Changing an antibody against a Streptococcus suis DUF1642 protein

The surface covered by the antibody consisted of a tyrosine-bearing loop near the target's N-terminus, neighbouring strands with charged side chains, and an asparagine-rich loop. The target was a DUF1642 domain-containing protein from Streptococcus suis, and the binder was an Fv, a pair of heavy-chain and light-chain variable domains. All structures and effects on binding described here were computed, not measured.

Target sequence: MYTVEIPDPNSYCDYRYLSRNENGICLDASNNTKWKQKKRNQFTESEIKQDFEWAWDAGFAKEVGDD

Starting antibody: VH: EVQLVQSGAEVKKPGASVKVSCKASGYTFTSYRMSWVRQAPGQRLEWMGYIYPEDGTTKYNEKFTGRVTITRDTSASTAYMELSSLRSEDTAVYYCARDPYLDRDNPDDYSAYWGQGTLVTVSS VL: DIQMTQSPSSLSASVGDRVTITCRASQDIISYLNWYQQKPGKAPKLLLYYAALLESGVPSRFSGSGSGTDYTLTISSLQPEDFATYFCQQLYDLPLTFGGGTKVEIK

Backbone model:
């Protein structure tokens, strides 16, 4: 399982990342330092590559438990 | 209770600088960013920048980059905003505001607090 | 910068009327939006946060709705003390930006 953090120097929140909602995978943001531990923010490689392969190829996906 | 108390009104000439203070009480000063926002007469509010009080890191609205400096004194629980090279269009009420901690999963911790405002008048 | 377009710029209404104010963001802000009330000579007062959550001490006649780019503040039954200007603010991207405001006048 992976989390996908999107670097964004203009984000108001400290973290911007891929998250799951009722419509699928979309961008979300928060100041929560533990955002990676939430299941709705965790994806398989194949889920990411379906619509966010650019983020996978950029190296933004990190395996859960990797610091 | 959270309070943000700002320094008093200022009258300045064009080309001068002004430094407004914002003393915080009722919370841990270093735990929240502090923003500065201004409102010219009849105009919308305009965000100027913020500071992280713990380490002094700042972000500025590019509109003000080069003229605005935001600082803090953690021992005094006080934030400061200095605006240099003043012009008549800088006449406004300047507010400090404690930035909310945004976490959609913990909405009950959301709070927004504003200082009373400081009128800065720039006239020749 | 995210542009916040607010309408109407002013309105007149009677006590008891339902008032609706809209705010449109130039991009999706995922409900990271505050509504404020401001009376002359006073700092803004927070009414709603996360687009729809009511701040403590704010009367329940105030409500918010919307998502994505389109957000609405509703006052279900306007009271004399609701004479004020109302602003939205997005908290998604820097710089933080505000709507132009809606002045509500009581007839």
């Amino acid at each position: 399982m992976y989390t996908v953090e999107i670097p964004d120097p203009n984000s108001y929140c400290d973290y911007r990342y891929l998250s799951r909602n009722e419509n699928g995978i979309c961008l979300d943001a928060s100041n929560n330092t533990k955002w990676k531990q939430k299941k709705r923010n965790q994806f398989t490689e194949s889920e990411i590559k379906q619509d966010f392969e650019w983020a996978w190829d950029a190296g933004f996906a990190k395996e859960v438990g990797d610091d | 209770e959270v309070q943000l108390v700002q320094s008093g009104a200022e009258v300045k000439k064009p080309g001068a600088s002004v430094k407004v203070s914002c003393k915080a009480s009722g919370y841990t000063f270093t735990s929240y960013r502090m923003s500065w926002v201004r409102q010219a007469p009849g105009q919308r509010l305009e965000w100027m920048g913020y500071i992280y009080p713990e380490d002094g890191t700042t972000k500025y609205n590019e509109k003000f980059t080069g003229r605005v400096t935001i600082t803090r004194d953690t021992s005094a629980s006080t934030a400061y905003m200095e605006l240099s090279s003043l012009r008549s269009e800088d006449t406004a009420v300047y507010y400090c505001a404690r930035d909310p901690y945004l976490d959609r999963d913990n909405p009950d911790d959301y709070s927004a607090y504003w200082g009373q405002g400081t009128l800065v008048t720039v006239s020749s | 910068d995210i542009q916040m377009t607010q309408s109407p710029s002013s309105l007149s209404a009677s006590v008891g009327d339902r008032v609706t104010i809209t705010c449109r963001a130039s991009q999706d802000i995922i409900s990271y939006l505050n509504w404020y009330q401001q009376k002359p000579g006073k700092a803004p007062k927070l009414l709603l946060y996360y687009a729809a959550l009511l701040e403590s001490g704010v009367p329940s006649r105030f409500s918010g709705s919307g998502s994505g780019t389109d957000y609405t503040l509703t006052i279900s039954s306007l009271q004399p003390e609701d004479f004020a200007t109302y602003f939205c603010q997005q908290l998604y991207d820097l710089p933080l930006t505000f709507g132009g405001g809606t002045k509500v006048e009581i007839k």

Numbering runs sequentially along each chain, and residues without a heavy-chain or light-chain label belong to the target. Each trial was made from, and compared with, the best design so far, called the parent sequence.

Trial 1. Light-chain aspartate 93, in CDR-L3, was changed to tyrosine. The aspartate had formed a salt bridge with Arg16 while lying near the like-charged Asp8. The change was expected to reduce affinity and was dropped. No reliable bound structure emerged, but a bulky, uncharged ring may have suited this charged spot poorly.

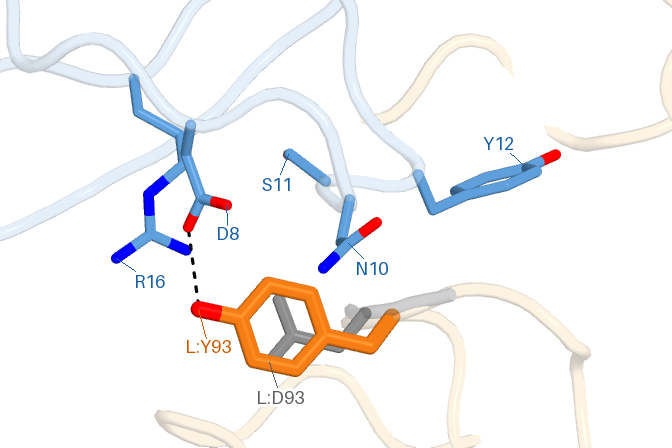
Light-chain aspartate 93 to tyrosine near Asp8 and Arg16, with the old side chain gray, the new one orange and target residues blue. Throughout, dashed lines are the polar contacts of just the one model drawn; the description keeps to bonds found in a majority of the models.

Trial 2. In CDR-H3, heavy-chain aspartate 99 went to isoleucine and aspartate 103 to tyrosine. The first had packed against Tyr12, and the second had touched and hydrogen-bonded to Asn32. A large loss of affinity was expected, so the parent sequence stayed. The variant's placement was uncertain, and either change could have been responsible.

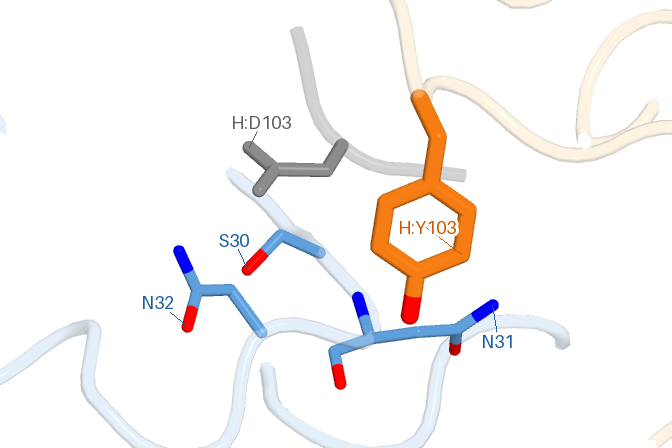
Heavy-chain aspartate 103 to tyrosine near Asn31 and Asn32, overlaid on the parent's pose.

Trial 3. Light-chain leucine 91, which rested against Tyr12, was changed to tryptophan, and light-chain aspartate 93, the partner of Arg16, to valine. Expected to reduce affinity, the pair was discarded. The new contacts could not be established, though tryptophan may have crowded Tyr12.

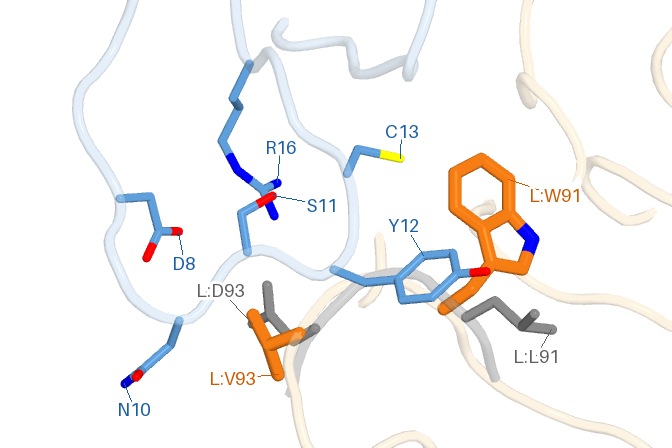
Light-chain leucine 91 to tryptophan and aspartate 93 to valine, near Tyr12 and Arg16.

Trial 4. Heavy-chain aspartate 103 to glutamine altered the partner of Asn32. It came with light-chain tyrosine 92 to alanine, at a residue that lay against Arg16 and made backbone hydrogen bonds to Arg16 and Tyr12. The pair was expected to reduce affinity sharply and was rejected. No dependable pose was found. Alanine can keep backbone bonds, but it offers little surface to an arginine, which may have contributed.

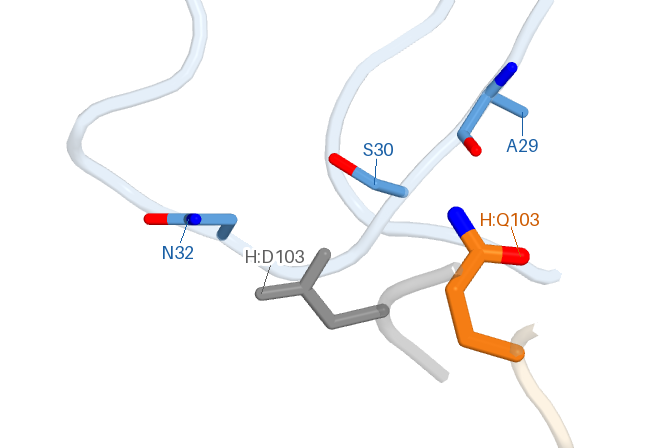
Heavy-chain aspartate 103 to glutamine near Ser30 and Asn32, overlaid on the parent's pose.

Trial 5. Heavy-chain tyrosine 101 was changed to arginine and heavy-chain aspartate 103 to methionine. Both had touched Asn32, and the tyrosine had also packed on Asn31 and hydrogen-bonded to its backbone. Affinity was expected to fall steeply, and neither change was kept. The binding mode was unresolved, but replacing two partners of the asparagine-rich loop plausibly loosened the hold on it.

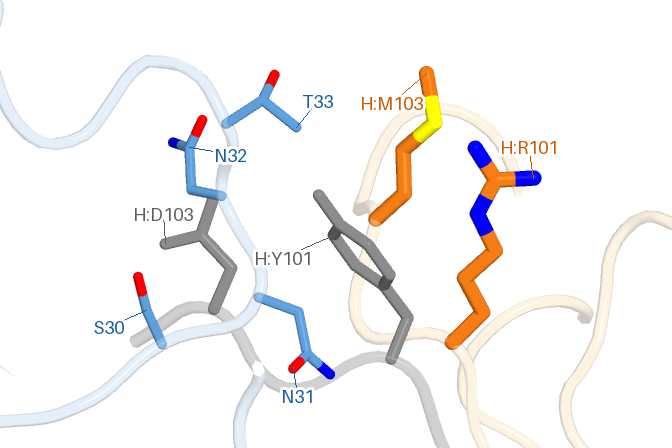
Heavy-chain tyrosine 101 to arginine and aspartate 103 to methionine near Asn31 and Asn32, overlaid on the parent's pose.

Trial 6. Heavy-chain leucine 102 to glycine was combined with light-chain aspartate 93 to glutamate. The leucine had packed against Tyr12 and Cys13 and shared a backbone hydrogen bond with Asn31, while the aspartate had paired with Arg16. This was expected to reduce affinity, and the parent sequence stood. With no trustworthy pose, one could only suspect that glycine removed useful packing and made the loop more flexible.

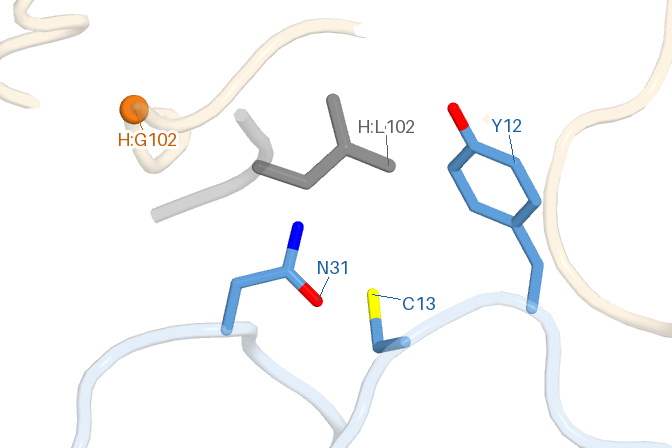
Heavy-chain leucine 102 to glycine near Tyr12, Cys13 and Asn31, overlaid on the parent's pose.

Trial 7. Heavy-chain aspartate 99 went to asparagine and heavy-chain leucine 102 to aspartate. Both had contacted Tyr12, and the leucine also Cys13 and Asn31. The expected loss of affinity was large, and the pair was set aside. The complex could not be modelled with confidence, but a charge was probably a poor substitute for leucine's nonpolar surface.

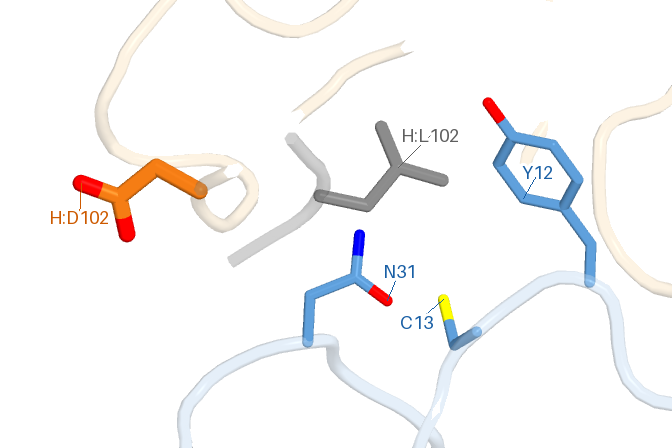
Heavy-chain leucine 102 to aspartate near Tyr12 and Cys13, overlaid on the parent's pose.

Trial 8. Light-chain tyrosine 32, in CDR-L1, was changed to isoleucine. The tyrosine had packed on Cys13 and Ala29 and hydrogen-bonded to the Ala29 backbone. The change was expected to enhance affinity and entered the parent sequence. Isoleucine only grazed those residues, but light-chain Tyr50 took over the bond to Ala29, light-chain Ile30 reached Leu27, and heavy-chain Arg104 packed on Asp28. Heavy-chain Asp103 lost its bond to Asn32. The smaller side chain may have let its neighbours settle against the target's strand.

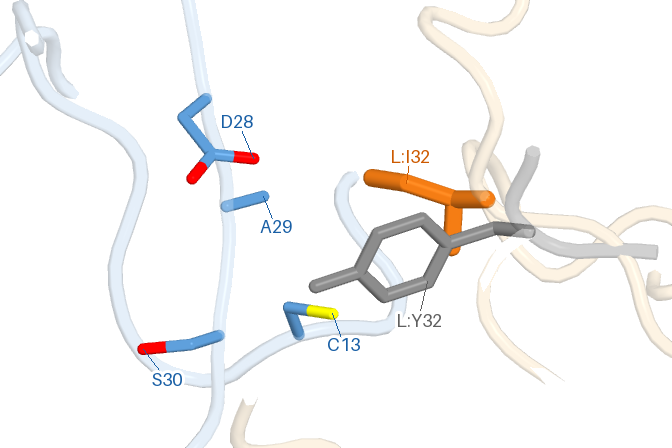
Light-chain tyrosine 32 to isoleucine near Cys13, Asp28 and Ala29.

Trial 9. Heavy-chain aspartate 99, now hydrogen-bonded to Tyr12, was changed to phenylalanine, and light-chain tyrosine 92, which packed on and bonded to Arg16, to glutamate. Affinity was expected to stay about the same, so the parent sequence was retained. Phenylalanine hardly reached Tyr12. Glutamate kept the backbone bond to Tyr12 and formed a salt bridge with Arg16, but sat near Asp8. Light-chain Asp93 lost its own bridge and turned to Asn10, so one charge pair seemed simply to replace another.

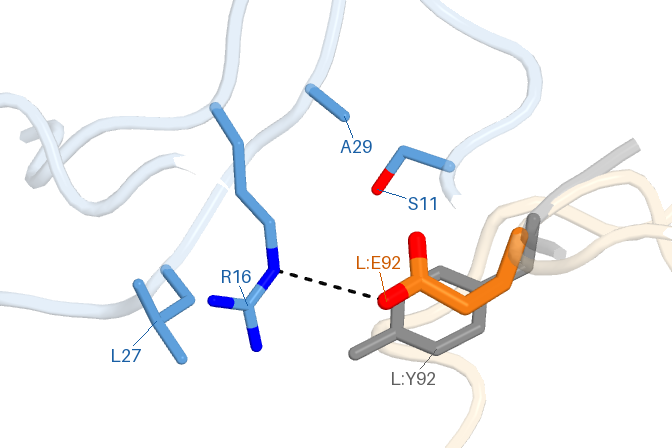
Light-chain tyrosine 92 to glutamate near Ser11, Arg16 and Leu27.

Trial 10. Heavy-chain arginine 104, salt-bridged to Asp28, went to tyrosine, and light-chain leucine 91, against Tyr12, to threonine. The pair was expected to reduce affinity greatly and was not adopted. No credible pose was obtained. Lost charge pairing and lost nonpolar packing were both possible causes.

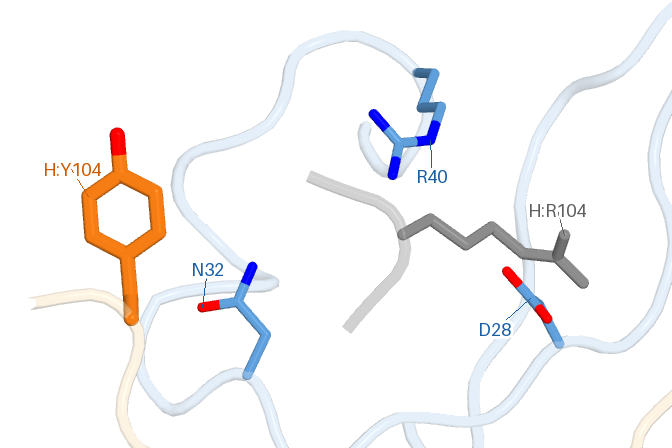
Heavy-chain arginine 104 to tyrosine near Asp28 and Arg40, overlaid on the parent's pose.

Trial 11. Heavy-chain aspartate 99, bonded to Tyr12, was changed to glutamate, and light-chain aspartate 93, near Asp8 and Arg16, to serine. Little difference in affinity was expected, and the parent sequence remained. Glutamate preserved the Tyr12 contacts, whereas serine merely brushed Asn10 and Tyr12, and two nearby backbone bonds disappeared. Relief of the repulsion from Asp8 may have offset these losses and that of the Arg16 salt bridge.

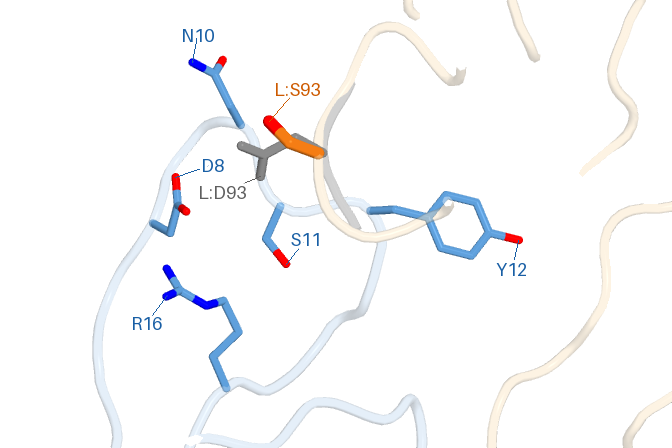
Light-chain aspartate 93 to serine near Asp8, Asn10 and Arg16.

Trial 12. Heavy-chain aspartate 105, salt-bridged to Lys38 and Arg40, was changed to tyrosine, and light-chain aspartate 93, paired with Arg16 beside Asp8, to lysine. Together they were expected to enhance affinity, and both were carried forward. Tyrosine packed against Arg40, lysine formed a salt bridge with Asp8, and heavy-chain Asp103 regained its bond to Asn32, although some contacts elsewhere lapsed. Turning repulsion from Asp8 into attraction may have helped, as may laying a ring against arginine, but their shares could not be separated.

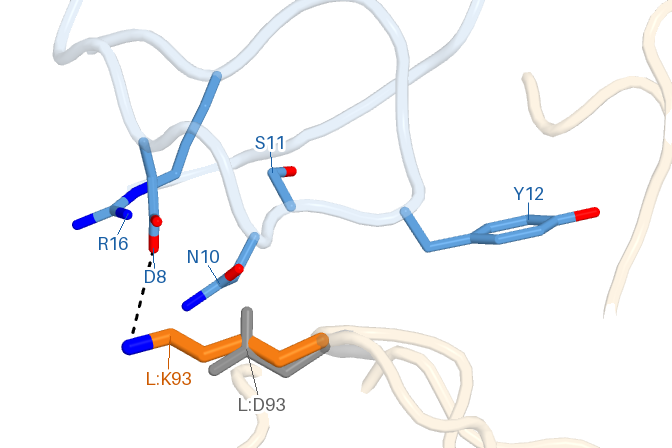
Light-chain aspartate 93 to lysine near Asp8 and Arg16.

Trial 13. Heavy-chain aspartate 99 went to leucine and light-chain leucine 94 to methionine. Both had touched Tyr12, the aspartate with a hydrogen bond, and the light-chain leucine had shared a backbone bond with Asn10. Affinity was expected to be essentially unchanged, and neither change was kept. The new leucine made scant contact with Tyr12, while methionine kept the old contacts and also packed on Asn10. Small gains and losses may have cancelled.

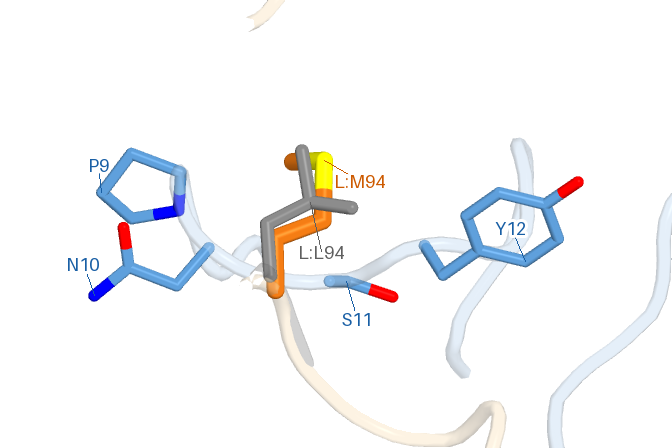
Light-chain leucine 94 to methionine near Asn10 and Tyr12.

Trial 14. Heavy-chain arginine 33, in CDR-H1, was changed to glycine, and light-chain tyrosine 50, in CDR-L2, to histidine. The arginine had packed on Tyr12, bonded to its backbone and paired with Asp14, and the tyrosine had bonded to the Ala29 backbone. A severe reduction in affinity was expected, leaving the parent sequence in place. Glycine made no lasting contact, histidine only skimmed Asp28, and heavy-chain Tyr101 lost its bond to Asn31. Giving up several anchors at once probably explained the drop.

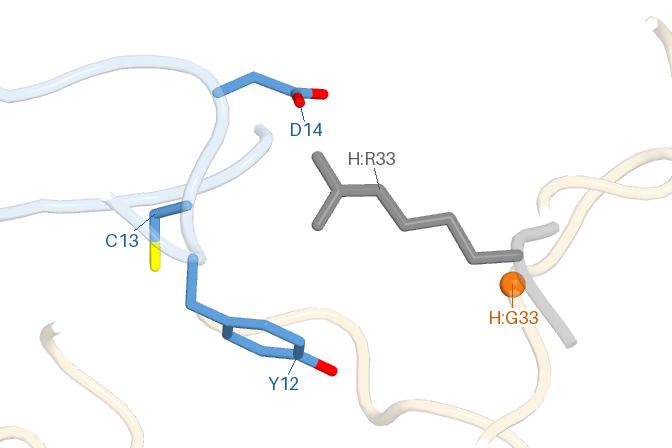
Heavy-chain arginine 33 to glycine near Tyr12 and Asp14.

Trial 15. Heavy-chain aspartate 99 to leucine, at the residue bonded to Tyr12, was combined with heavy-chain alanine 112 to isoleucine, at a CDR-H3 position with no steady target contact. This pair was expected to enhance affinity and joined the parent sequence. Leucine packed on Tyr12, and the backbones of heavy-chain Pro100 and Leu102 gained bonds to Tyr12 and Asn31, while a few packing contacts faded. Isoleucine stayed clear of the target. Since the same leucine had brought no gain with a different partner in trial 13, isoleucine may have helped by shaping the loop, though neither was tested alone.

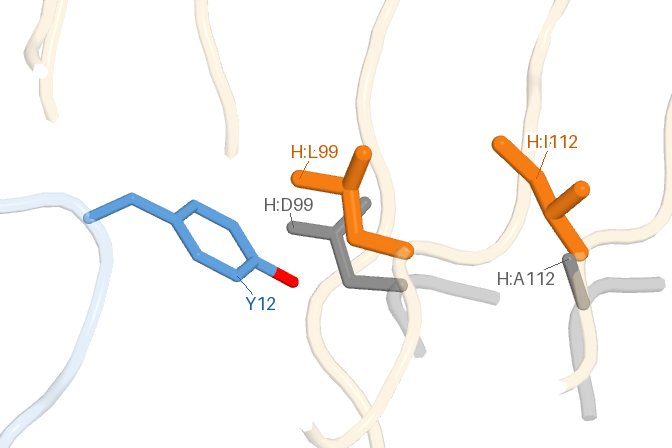
Heavy-chain aspartate 99 to leucine and alanine 112 to isoleucine, shown with Tyr12.

Trial 16. Heavy-chain tyrosine 101, packed on Asn31 and bonded to its backbone, went to phenylalanine. Light-chain leucine 91, by now only lightly touching Tyr12, went to tyrosine. The pair was expected to reduce affinity substantially and was discarded. Both new rings packed against the target, but phenylalanine lacked the hydroxyl needed for the Asn31 bond, and heavy-chain Leu102 also lost a bond to Asn31. Those losses may have outweighed the added contacts, although the light-chain change could have contributed.

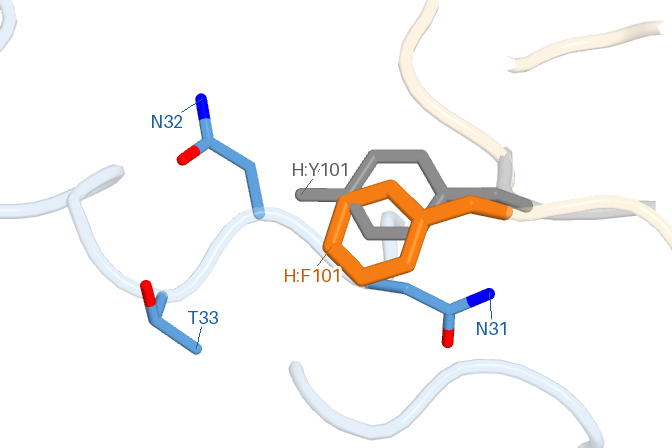
Heavy-chain tyrosine 101 to phenylalanine near Asn31 and Asn32.

Trial 17. Heavy-chain tyrosine 101, with its ring against Asn31 and its hydroxyl bonded to that residue's backbone, was changed to serine. On its own, this was expected to reduce affinity greatly, and the parent sequence was kept. Serine scarcely touched Tyr12 or Asn31, and heavy-chain Leu102 again lost a bond to Asn31. Read with trial 16, this suggested that the position needed both a hydroxyl and a ring to carry it to the target.

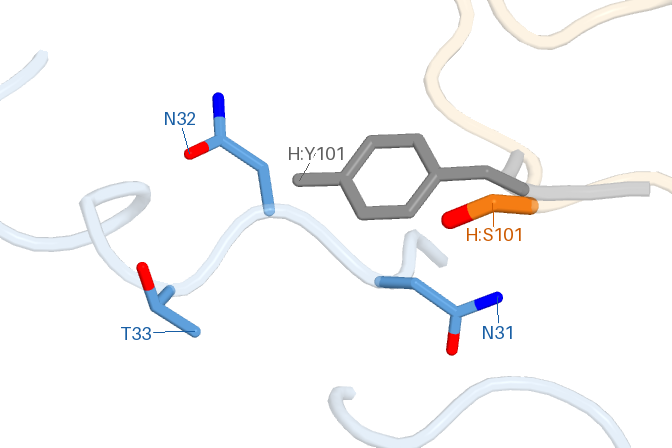
Heavy-chain tyrosine 101 to serine near Asn31 and Asn32.

The best design came from trial 15 and was expected to have far higher affinity than the starting antibody, with a confidently modelled interface. It carried light-chain Ile32 and Lys93 and heavy-chain Leu99, Tyr105 and Ile112.

Final antibody: VH: EVQLVQSGAEVKKPGASVKVSCKASGYTFTSYRMSWVRQAPGQRLEWMGYIYPEDGTTKYNEKFTGRVTITRDTSASTAYMELSSLRSEDTAVYYCARLPYLDRYNPDDYSIYWGQGTLVTVSS VL: DIQMTQSPSSLSASVGDRVTITCRASQDIISILNWYQQKPGKAPKLLLYYAALLESGVPSRFSGSGSGTDYTLTISSLQPEDFATYFCQQLYKLPLTFGGGTKVEIK

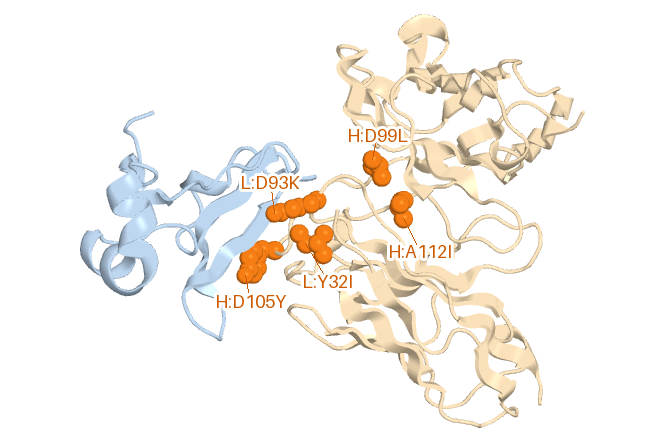
The final complex, with the target pale blue, the antibody pale orange and the changed side chains as orange spheres.

The predictions favored a binder that enclosed Tyr12 with heavy-chain Arg33, Leu99 and Leu102 and light-chain Leu94 and Leu96, while light-chain positions 92 and 94 held that loop through backbone bonds. At Asn31 they favored tyrosine at heavy-chain 101, the best-supported requirement. Around the edge, the best design set heavy-chain Asp103 against Asn32, Arg104 against Asp28 and Tyr105 against Arg40, with light-chain Tyr92 against Arg16 and Lys93 against Asp8. Isoleucine was preferred to tyrosine at light-chain 32, and its benefit, like any from heavy-chain Ile112, appeared indirect.

The predictions argued against serine at heavy-chain 101 and tyrosine at light-chain 93. On the weaker evidence of paired changes, they also disfavored removing heavy-chain Arg33, Leu102, Asp103 or Arg104, or replacing light-chain Tyr50 or Leu91. Heavy-chain 99 accepted both acidic and nonpolar side chains, and the starting salt bridges to Arg16, Lys38 and Arg40 appeared dispensable.